The binder, an antibody Fv, covers a helical surface on a DNA-binding helix-turn-helix protein from Enterobacterales. On this surface, nonpolar side chains lie among basic ones, next to a tyrosine and a run of acidic residues.

Target sequence: MLFRKSKHLICKVMLNMLSIFFIDGATMLPVRLKIARLRANLTQEKLGVLAGIEEATARSRISQYESGIHRPTFEMMCAFARVLNVPECYFYTVDDDFAEAVLDLYSRWESKS

Starting design: VH: QVQLQESGPGLVKPSETLSLTCTVSGFSVSKFNLHWVRQAPGKGLEWLGVIKKDGTTNYNTPFTSRLTISVDTSKNQFSLKLSSVTAADTAVYYCARESQLALEHWGQGTLVTVSS VL: EIVLTQSPDFQSVTPKEKVTITCRASQSVDTNLHWYQQKPDQSPKLLIKHAQYLASGIPSRFSGSGSGTDFTLTINSLEAEDAATYYCQQNNSSPWTFGQGTKLEIK

This is the structural model for those sequences.
């Protein structure tokens, strides 16, 4: 039984377990990472470095994530979310209109704090 | 449900200003990048310009001196004005909303004819 | 300005056949290329976004591929309702531009 410290922690563990056990390439949507990076006016190298990837490999690793060749860990997606100022769930939202609604809600939620 | 609908006069005289309004529902005009695209009869699609959610605009090169795109948040509308029109401006005009960097939602289009 | 050139301009096709439409950009657009379908007297409809991703509600017989300058829209088993004009469009740089269109008719 995983920790019950917060709903956030439970959600994080459930998403990690789903990516390990059930999904052969349907965990995150690579296009969401690319779109958020383009909207932030960042190169692949800059995104990788800001997310904590070593500069020597940053461009190639981001390129592989955006093409779907490799899947980032949930921890890496959280780092991307912080750099790109998007909620983690955005990367897993299939419907484009709902993805935009998620971003709008996140923006309003952040302005309260 | 996201919807867009163009409205305005169907006939405009040469040298006058073409003025169209796009009324939207299901979203706020202030939250999205909003585009105008036109299509002359029997021809292809031509991008006119965009008003971004930050209020800045980009216009296609031939239109930079004649085109204005603006937003009215109180009416939840955005508009197009094209000055000094000629017969070459006769077209179906579409408004569209950008979603995830693609034009996912389009109005039905309105034909504007420029004629004496 | 990035010019998109589609090929062919026009194609008459038998139902159930595979159709391939190409779009070539005058300079790289990365994967910032999208495909639209327009039936007579209708608005354009987004088919393929970001070179390869099906838009919502689009049948799986449609697919897109390519990056850089060369892109392909494929209809694997043509149906009668696919008679339309198809446009590619890039937003890698301003101004946004469309290809000249490819008209498909059913034999």
């Amino acid at each position: 039984m995983l920790f019950r410290k917060s709903k956030h922690l439970i959600c994080k563990v459930m998403l990690n377990m789903l990516s390990i056990f059930f999904i052969d390439g349907a965990t995150m949507l690579p296009v969401r990472l690319k779109i958020a990076r383009l909207r932030a006016n960042l190169t692949q190298e800059k995104l990788g470095v800001l997310a904590g990837i070593e500069e020597a490999t940053a461009r190639s690793r981001i390129s592989q994530y955006e093409s779907g060749i490799h899947r980032p860990t949930f921890e890496m997606m959280c780092a991307f979310a912080r750099v790109l100022n998007v909620p983690e769930c955005y990367f897993y939202t299939v419907d484009d209109d709902f993805a935009e609604a998620v971003l709008d809600l996140y923006s309003r939620w952040e302005s309260k704090s | 449900q996201v919807q867009l609908q163009e409205s305005g006069p169907g006939l405009v005289k040469p040298s006058e200003t073409l003025s169209l309004t796009c009324t939207v529902s299901g979203f706020s005009v202030s939250k999205f990048n909003l585009h105008w695209v036109r299509q002359a009869p029997g021809k292809g699609l031509e991008w006119l310009g965009v008003i971004k959610k930050d209020g800045t605009t980009n216009y296609n090169t031939p239109f930079t001196s004649r085109l204005t795109i603006s937003v009215d948040t109180s009416k939840n509308q955005f508009s197009l004005k094209l000055s000094s029109v000629t017969a070459a401006d006769t077209a179906v005009y579409y408004c569209a909303r950008e979603s995830q960097l693609a034009l996912e939602h389009w109005g039905q289009g309105t034909l504007v004819t420029v004629s004496s | 300005e990035i010019v998109l050139t589609q090929s062919p301009d026009f194609q008459s096709v038998t139902p159930k056949e595979k159709v391939t439409i190409t779009c070539r950009a005058s300079q790289s657009v990365d994967t910032n290329l999208h495909w639209y379908q327009q039936k007579p007297d209708q608005s354009p409809k987004l088919l393929i976004k970001h070179a390869q991703y099906l838009a919502s509600g689009i049948p799986s017989r449609f697919s897109g591929s390519g990056s850089g300058t060369d892109f392909t829209l494929t209809i694997n088993s043509l149906e009668a309702e696919d008679a339309a004009t198809y446009y590619c469009q890039q937003n890698n740089s301003s101004p946004w531009t469309f290809g000249q269109g490819t008209k498909l008719e059913i034999k």

All structures and binding effects described here are computed, not measured. Residues are numbered sequentially along each chain, without an antibody numbering scheme. Binder residues are marked heavy or light, and all others belong to the target.

## Mutant 1

Heavy K31R with light H50F ranks higher than the start and becomes the running best. In CDR-H1, arginine keeps the lysine's salt bridge to target D104. In CDR-L2, phenylalanine lies against V31 and I35, as histidine does, and also reaches K34. A nonpolar ring plausibly suits this patch better, although either change could supply the gain.

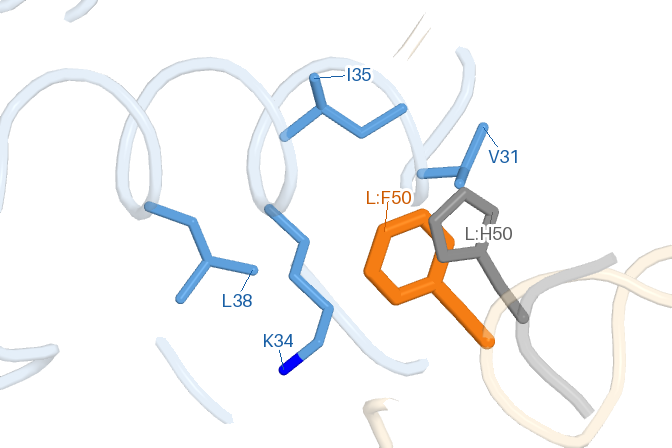
Light H50F near target V31, K34, I35 and L38, with the old side chain gray, the new one orange and target residues blue. Dashes in these pictures mark polar contacts in a single prediction; only those that persist from model to model count as bonds in the text.

## Mutant 2

Pairing heavy R97L with light K49Y gives a predicted loss, so neither is kept. Leucine gives up the CDR-H3 salt bridge to target D97. In the light framework, tyrosine touches V31 and replaces the salt bridge to D96 with a hydrogen bond. Removing two positive partners from these aspartates probably outweighs the added packing.

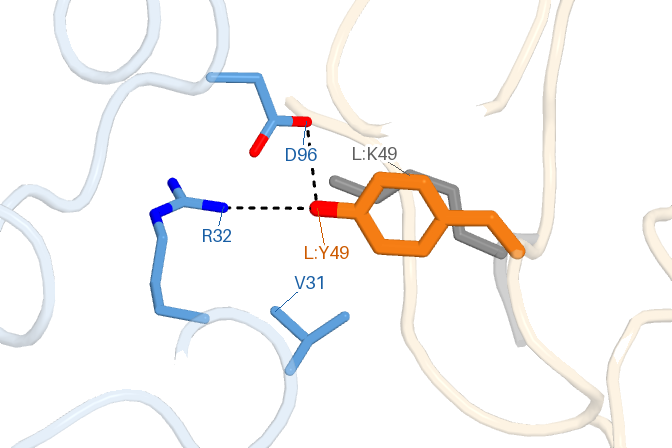
Light K49Y beside target V31, R32 and D96.

## Mutant 3

The predicted effect of heavy L103I and heavy H105A, both in CDR-H3, is positive, and they join the running best. Neither side chain at heavy 103 makes a lasting target contact, while alanine removes the histidine's packing and hydrogen bond with target D97. The contacts do not explain this gain.

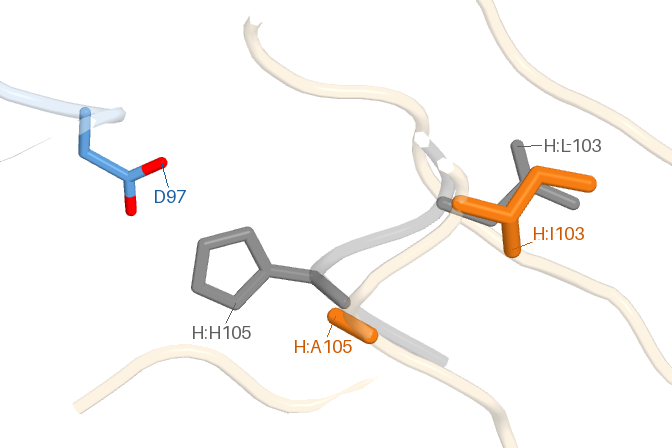
Heavy H105A and heavy L103I with target D97.

## Mutant 4

Heavy Q100K with heavy E104T is far inferior by the score and is discarded. In the running best, heavy Q100 of CDR-H3 hydrogen-bonds to target R32, Y90 and E100 and nestles against I35, D96 and A99. Heavy E104 sits near the like charges of D96 and D97. The mutant cannot be placed reliably, but lysine, unable to accept hydrogen bonds, seems a poor partner for R32.

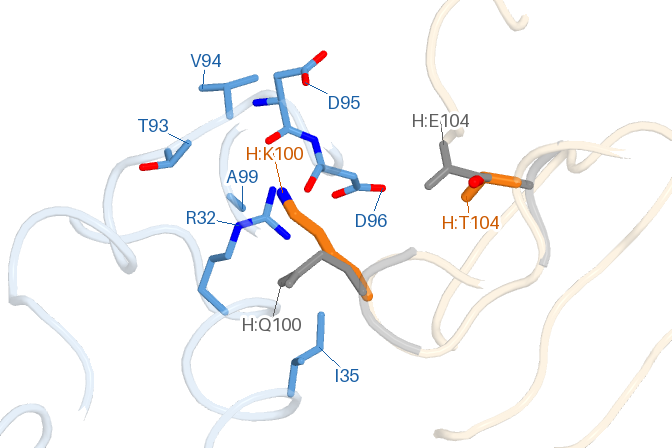
Heavy Q100K and heavy E104T laid onto the earlier design's pose, near target R32, I35, D96 and A99.

## Mutant 5

With heavy S99K and light N32Q, predicted affinity decreases sharply, and the running best stands. Lysine turns the CDR-H3 serine's hydrogen bond to target D97 into a salt bridge and presses against D96 and E100. The CDR-L1 glutamine rests on L38, which asparagine only grazes. However, heavy Q100 loses packing with R32 and A99, suggesting that the long lysine disturbs its neighbor.

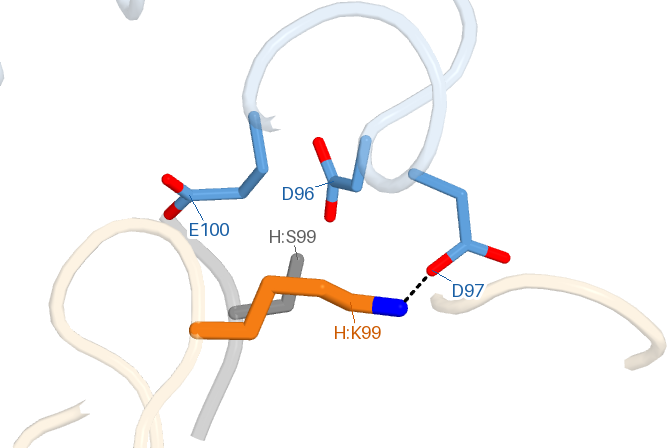
Heavy S99K among target D96, D97 and E100.

## Mutant 6

Heavy Q100E plus heavy E104R ranks lower and is dropped. Glutamate forms salt bridges with target R32 and R39 and retains the hydrogen bond to Y90, while arginine pairs with D96. Yet the glutamate also brings negative charge close to target E100. A neutral amide may fit better between these opposite charges.

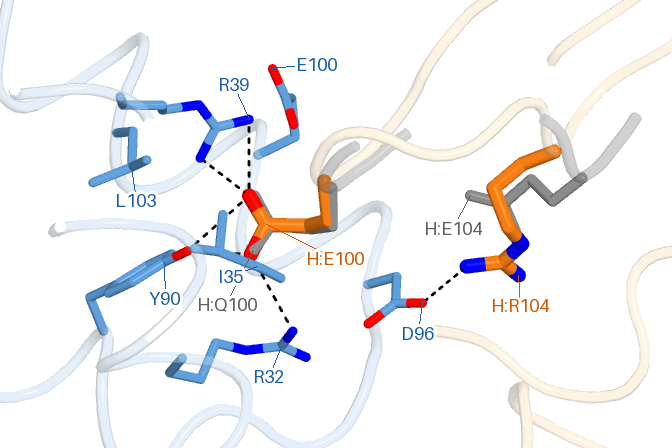
Heavy Q100E and heavy E104R with target R32, R39, Y90, D96 and E100.

## Mutant 7

Combining heavy S99G and light F50P produces a large predicted loss, and both are set aside. The changes remove the hydroxyl that bonds to target D97 and the ring that covers V31, K34 and I35. No dependable structure of the complex emerges. Flexible glycine and rigid proline may also alter the shapes of their loops.

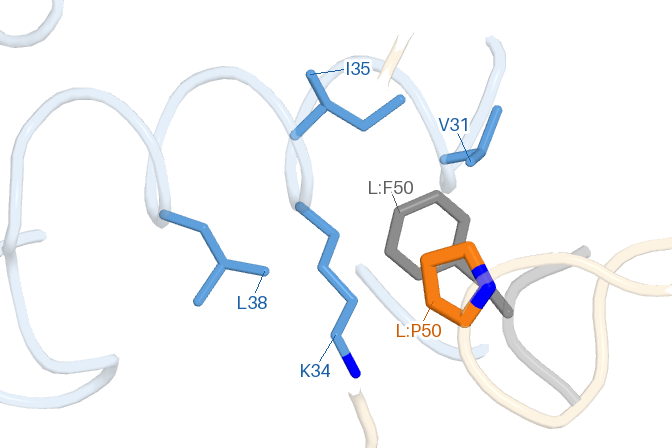
Light F50P near target V31, K34, I35 and L38.

## Mutant 8

Heavy S99T with light Y53F is superior by the score, and both are carried forward. Threonine trades the hydrogen bond to target D97 for packing against D96. In CDR-L2, phenylalanine loses the tyrosine's bond to the E66 backbone but touches P30 as well as V31. Added packing may repay the lost hydrogen bonds, though the two effects cannot be separated.

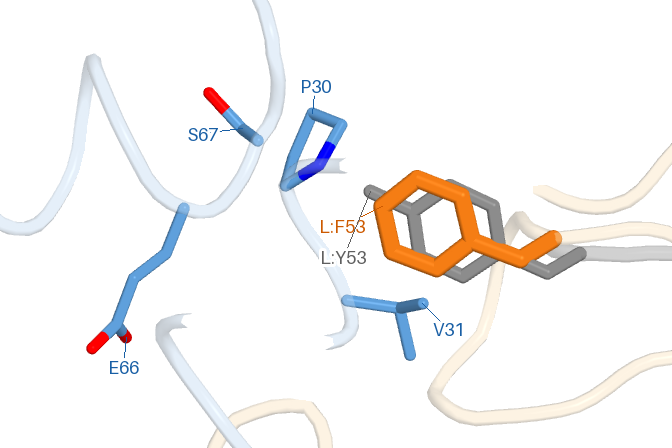
Light Y53F beside target P30, V31, E66 and S67.

## Mutant 9

For heavy Q100V and light S56Q, the predicted effect is strongly negative, so the running best is unchanged. Valine still touches target I35, D96 and E100 but loses the hydrogen bonds to R32, Y90 and E100. The new CDR-L2 glutamine bonds to D95, where serine has no stable contact, while light D30 loses a salt bridge to K34. The added bond apparently cannot compensate.

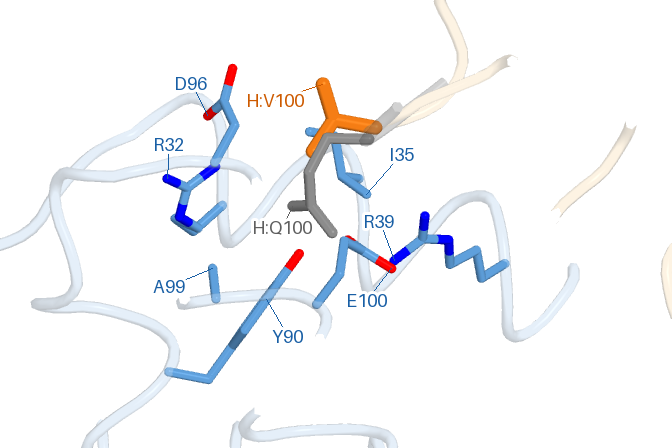
Heavy Q100V among target R32, I35, Y90, D96 and E100.

## Mutant 10

Heavy F32H with heavy L101N brings a predicted loss and is not retained. In CDR-H1, histidine loses the phenylalanine's contact with target E100. In CDR-H3, leucine spans I35, L38 and R39, whereas asparagine packs only against I35 and hydrogen-bonds to R39. Heavy K53 gains salt bridges as heavy R31 loses its own, but reduced nonpolar contact may matter more.

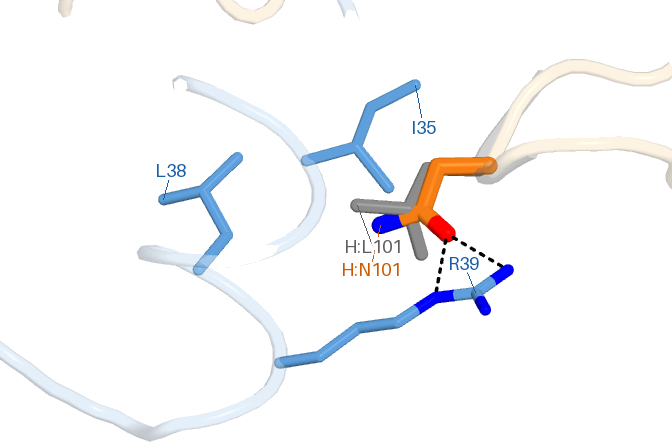
Heavy L101N against target I35, L38 and R39.

## Mutant 11

Heavy L101F together with light F50H ranks far lower and is rejected. The new phenylalanine touches target L38 and R39 but misses I35. Histidine hydrogen-bonds to K34 instead of packing against it, and the light D30 salt bridge disappears. As in mutant 1, the design with phenylalanine at light 50 fares better, although neither comparison isolates that position.

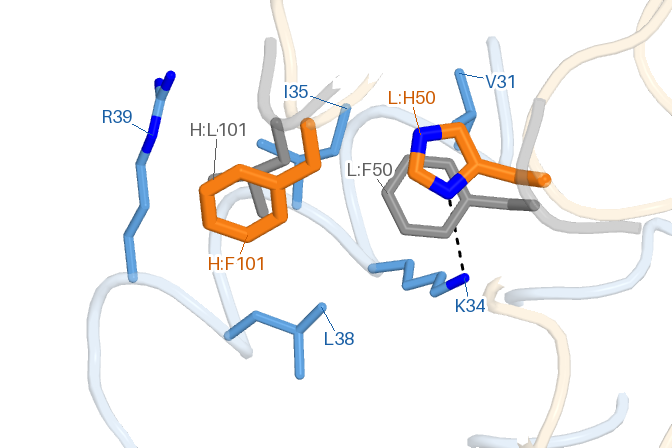
Light F50H and heavy L101F with target V31, K34, I35, L38 and R39.

## Mutant 12

When heavy Q100V is paired with light S56D, predicted affinity decreases steeply, and neither is kept. Valine again forfeits the glutamine's hydrogen bonds, light D30 again loses its salt bridge, and aspartate adds a like charge near target D95. Large losses with two different partners point to valine as the likely cause.

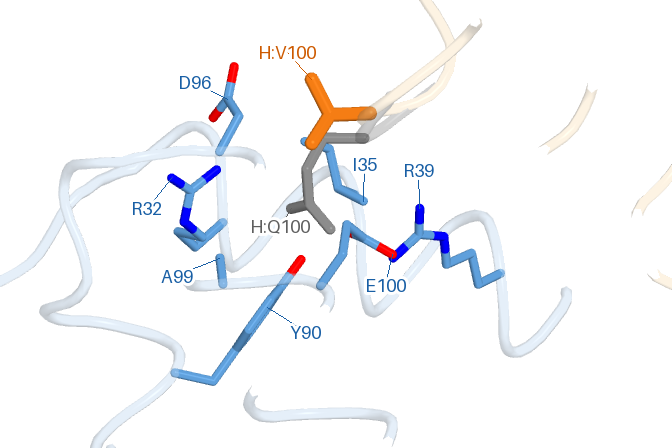
Heavy Q100V near target R32, R39, Y90 and E100.

## Mutant 13

Heavy F32I with heavy Q100H is far inferior by the score, leaving the running best in place. The changes replace the ring against target E100 and the amide linking R32, Y90 and E100. The modelled arrangement is too uncertain to assign new contacts, but histidine's rigid ring may present its polar atoms at unsuitable angles.

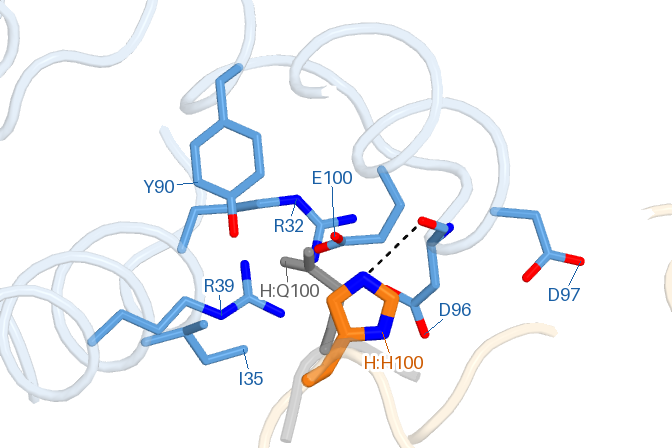
Heavy Q100H among target R32, I35, Y90 and E100.

## Mutant 14

Heavy Q100Y and light D30Q give a large predicted loss and are discarded. Glutamine removes the CDR-L1 charge that pairs with target K34, and tyrosine may be too bulky for the site that heavy Q100 fills. Without a trustworthy placement of the mutant, these explanations remain tentative.

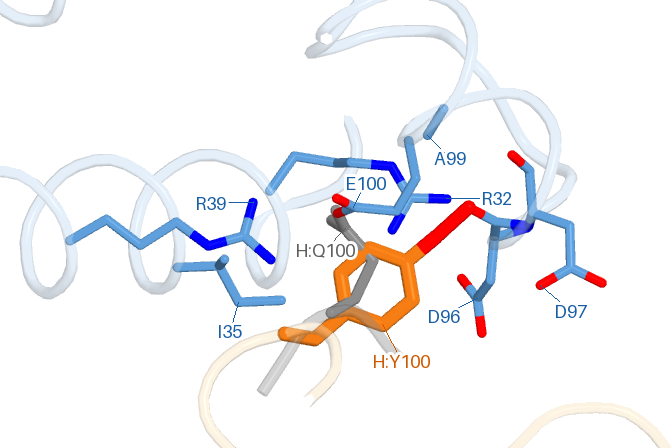
Heavy Q100Y near target R32, I35, D96 and E100.

## Mutant 15

The predicted effect of heavy Q100N with light F50W is strongly negative, and the pair is dropped. Tryptophan keeps the phenylalanine's contacts and adds target L38. Asparagine, however, retains only the contact with I35. It carries the same amide as glutamine on a side chain one carbon shorter, which suggests that reach matters as well as chemistry.

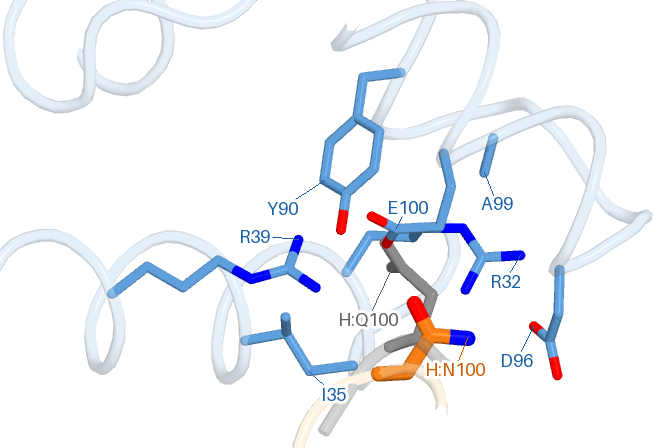
Heavy Q100N with target R32, I35, Y90 and E100.

## Mutant 16

Heavy F32Y plus light D30K ranks lower, so neither is adopted. Tyrosine rests against target E100 as phenylalanine does. Lysine loses the aspartate's salt bridge to K34 and finds no lasting contact in return, making the charge reversal the more evident possible cause.

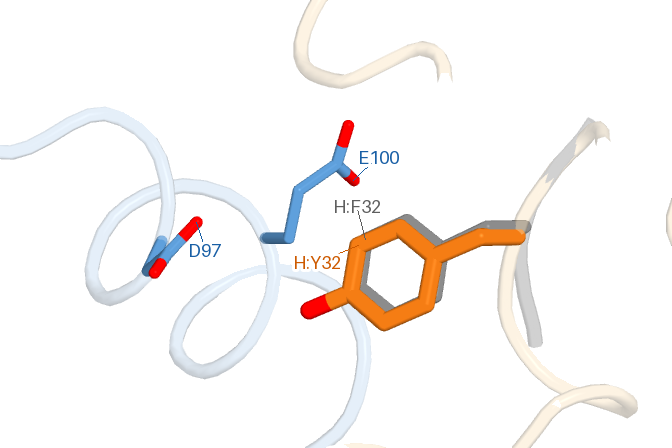
Heavy F32Y beside target D97 and E100.

## Mutant 17

With heavy R97N and heavy L101M, predicted affinity decreases, and the running best holds. Methionine preserves the leucine's contacts with target I35, L38 and R39. Asparagine loses the salt bridge to D97, although heavy T99 gains a hydrogen bond there. Together with mutant 2, this suggests that D97 prefers a charged partner.

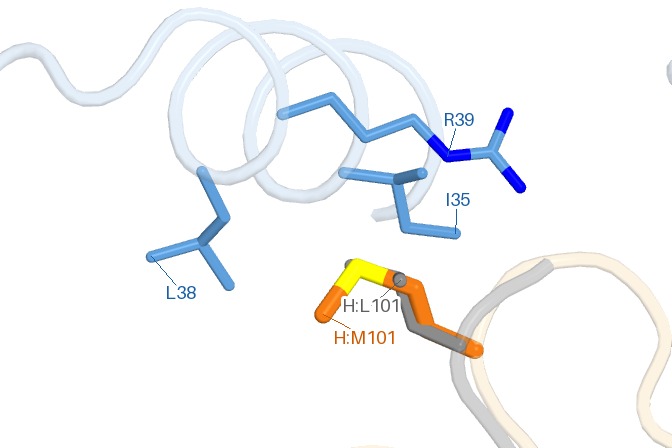
Heavy L101M against target I35, L38 and R39.

## The overall best design

Mutant 8 is the overall best and ranks far higher than the start, with a confidently modelled interface. It carries heavy K31R, S99T, L103I and H105A, and light H50F and Y53F.

Final design: VH: QVQLQESGPGLVKPSETLSLTCTVSGFSVSRFNLHWVRQAPGKGLEWLGVIKKDGTTNYNTPFTSRLTISVDTSKNQFSLKLSSVTAADTAVYYCARETQLAIEAWGQGTLVTVSS VL: EIVLTQSPDFQSVTPKEKVTITCRASQSVDTNLHWYQQKPDQSPKLLIKFAQFLASGIPSRFSGSGSGTDFTLTINSLEAEDAATYYCQQNNSSPWTFGQGTKLEIK

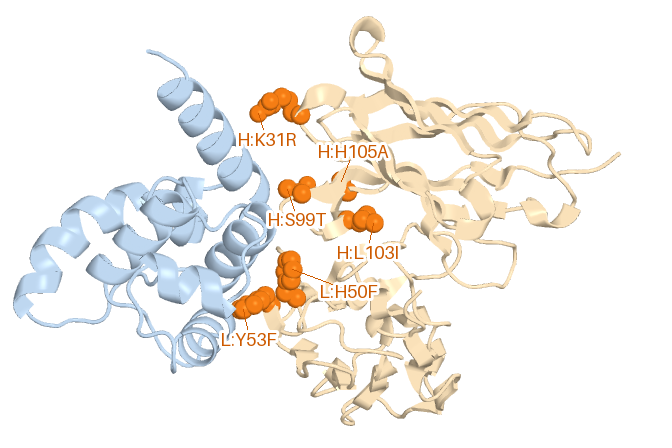
The final complex, with the target pale blue, the binder pale orange and side chains that differ from the start as orange spheres.

Because the changes come in pairs, preferences at single positions are inferences. Above all, the predictions favor glutamine at heavy 100, a neutral donor and acceptor long enough to link target R32, Y90 and E100. They also favor nonpolar cover over P30, V31, I35 and L38, supplied by phenylalanines at light 50 and 53 and leucine at heavy 101. Phenylalanine at heavy 32 and a compact threonine at heavy 99 add packing against the acidic stretch.

Around this core, the favored designs match charges: heavy R31 with target D104, heavy R97 with D97, light K49 with D96, and light D30 with K34. The predictions argue against breaking these pairs or replacing heavy Q100, and, less certainly, against lysine or glycine at heavy 99, asparagine or phenylalanine at heavy 101, and proline at light 50. Even new salt bridges bring no net predicted gain in mutants that disturb the contacts of heavy Q100.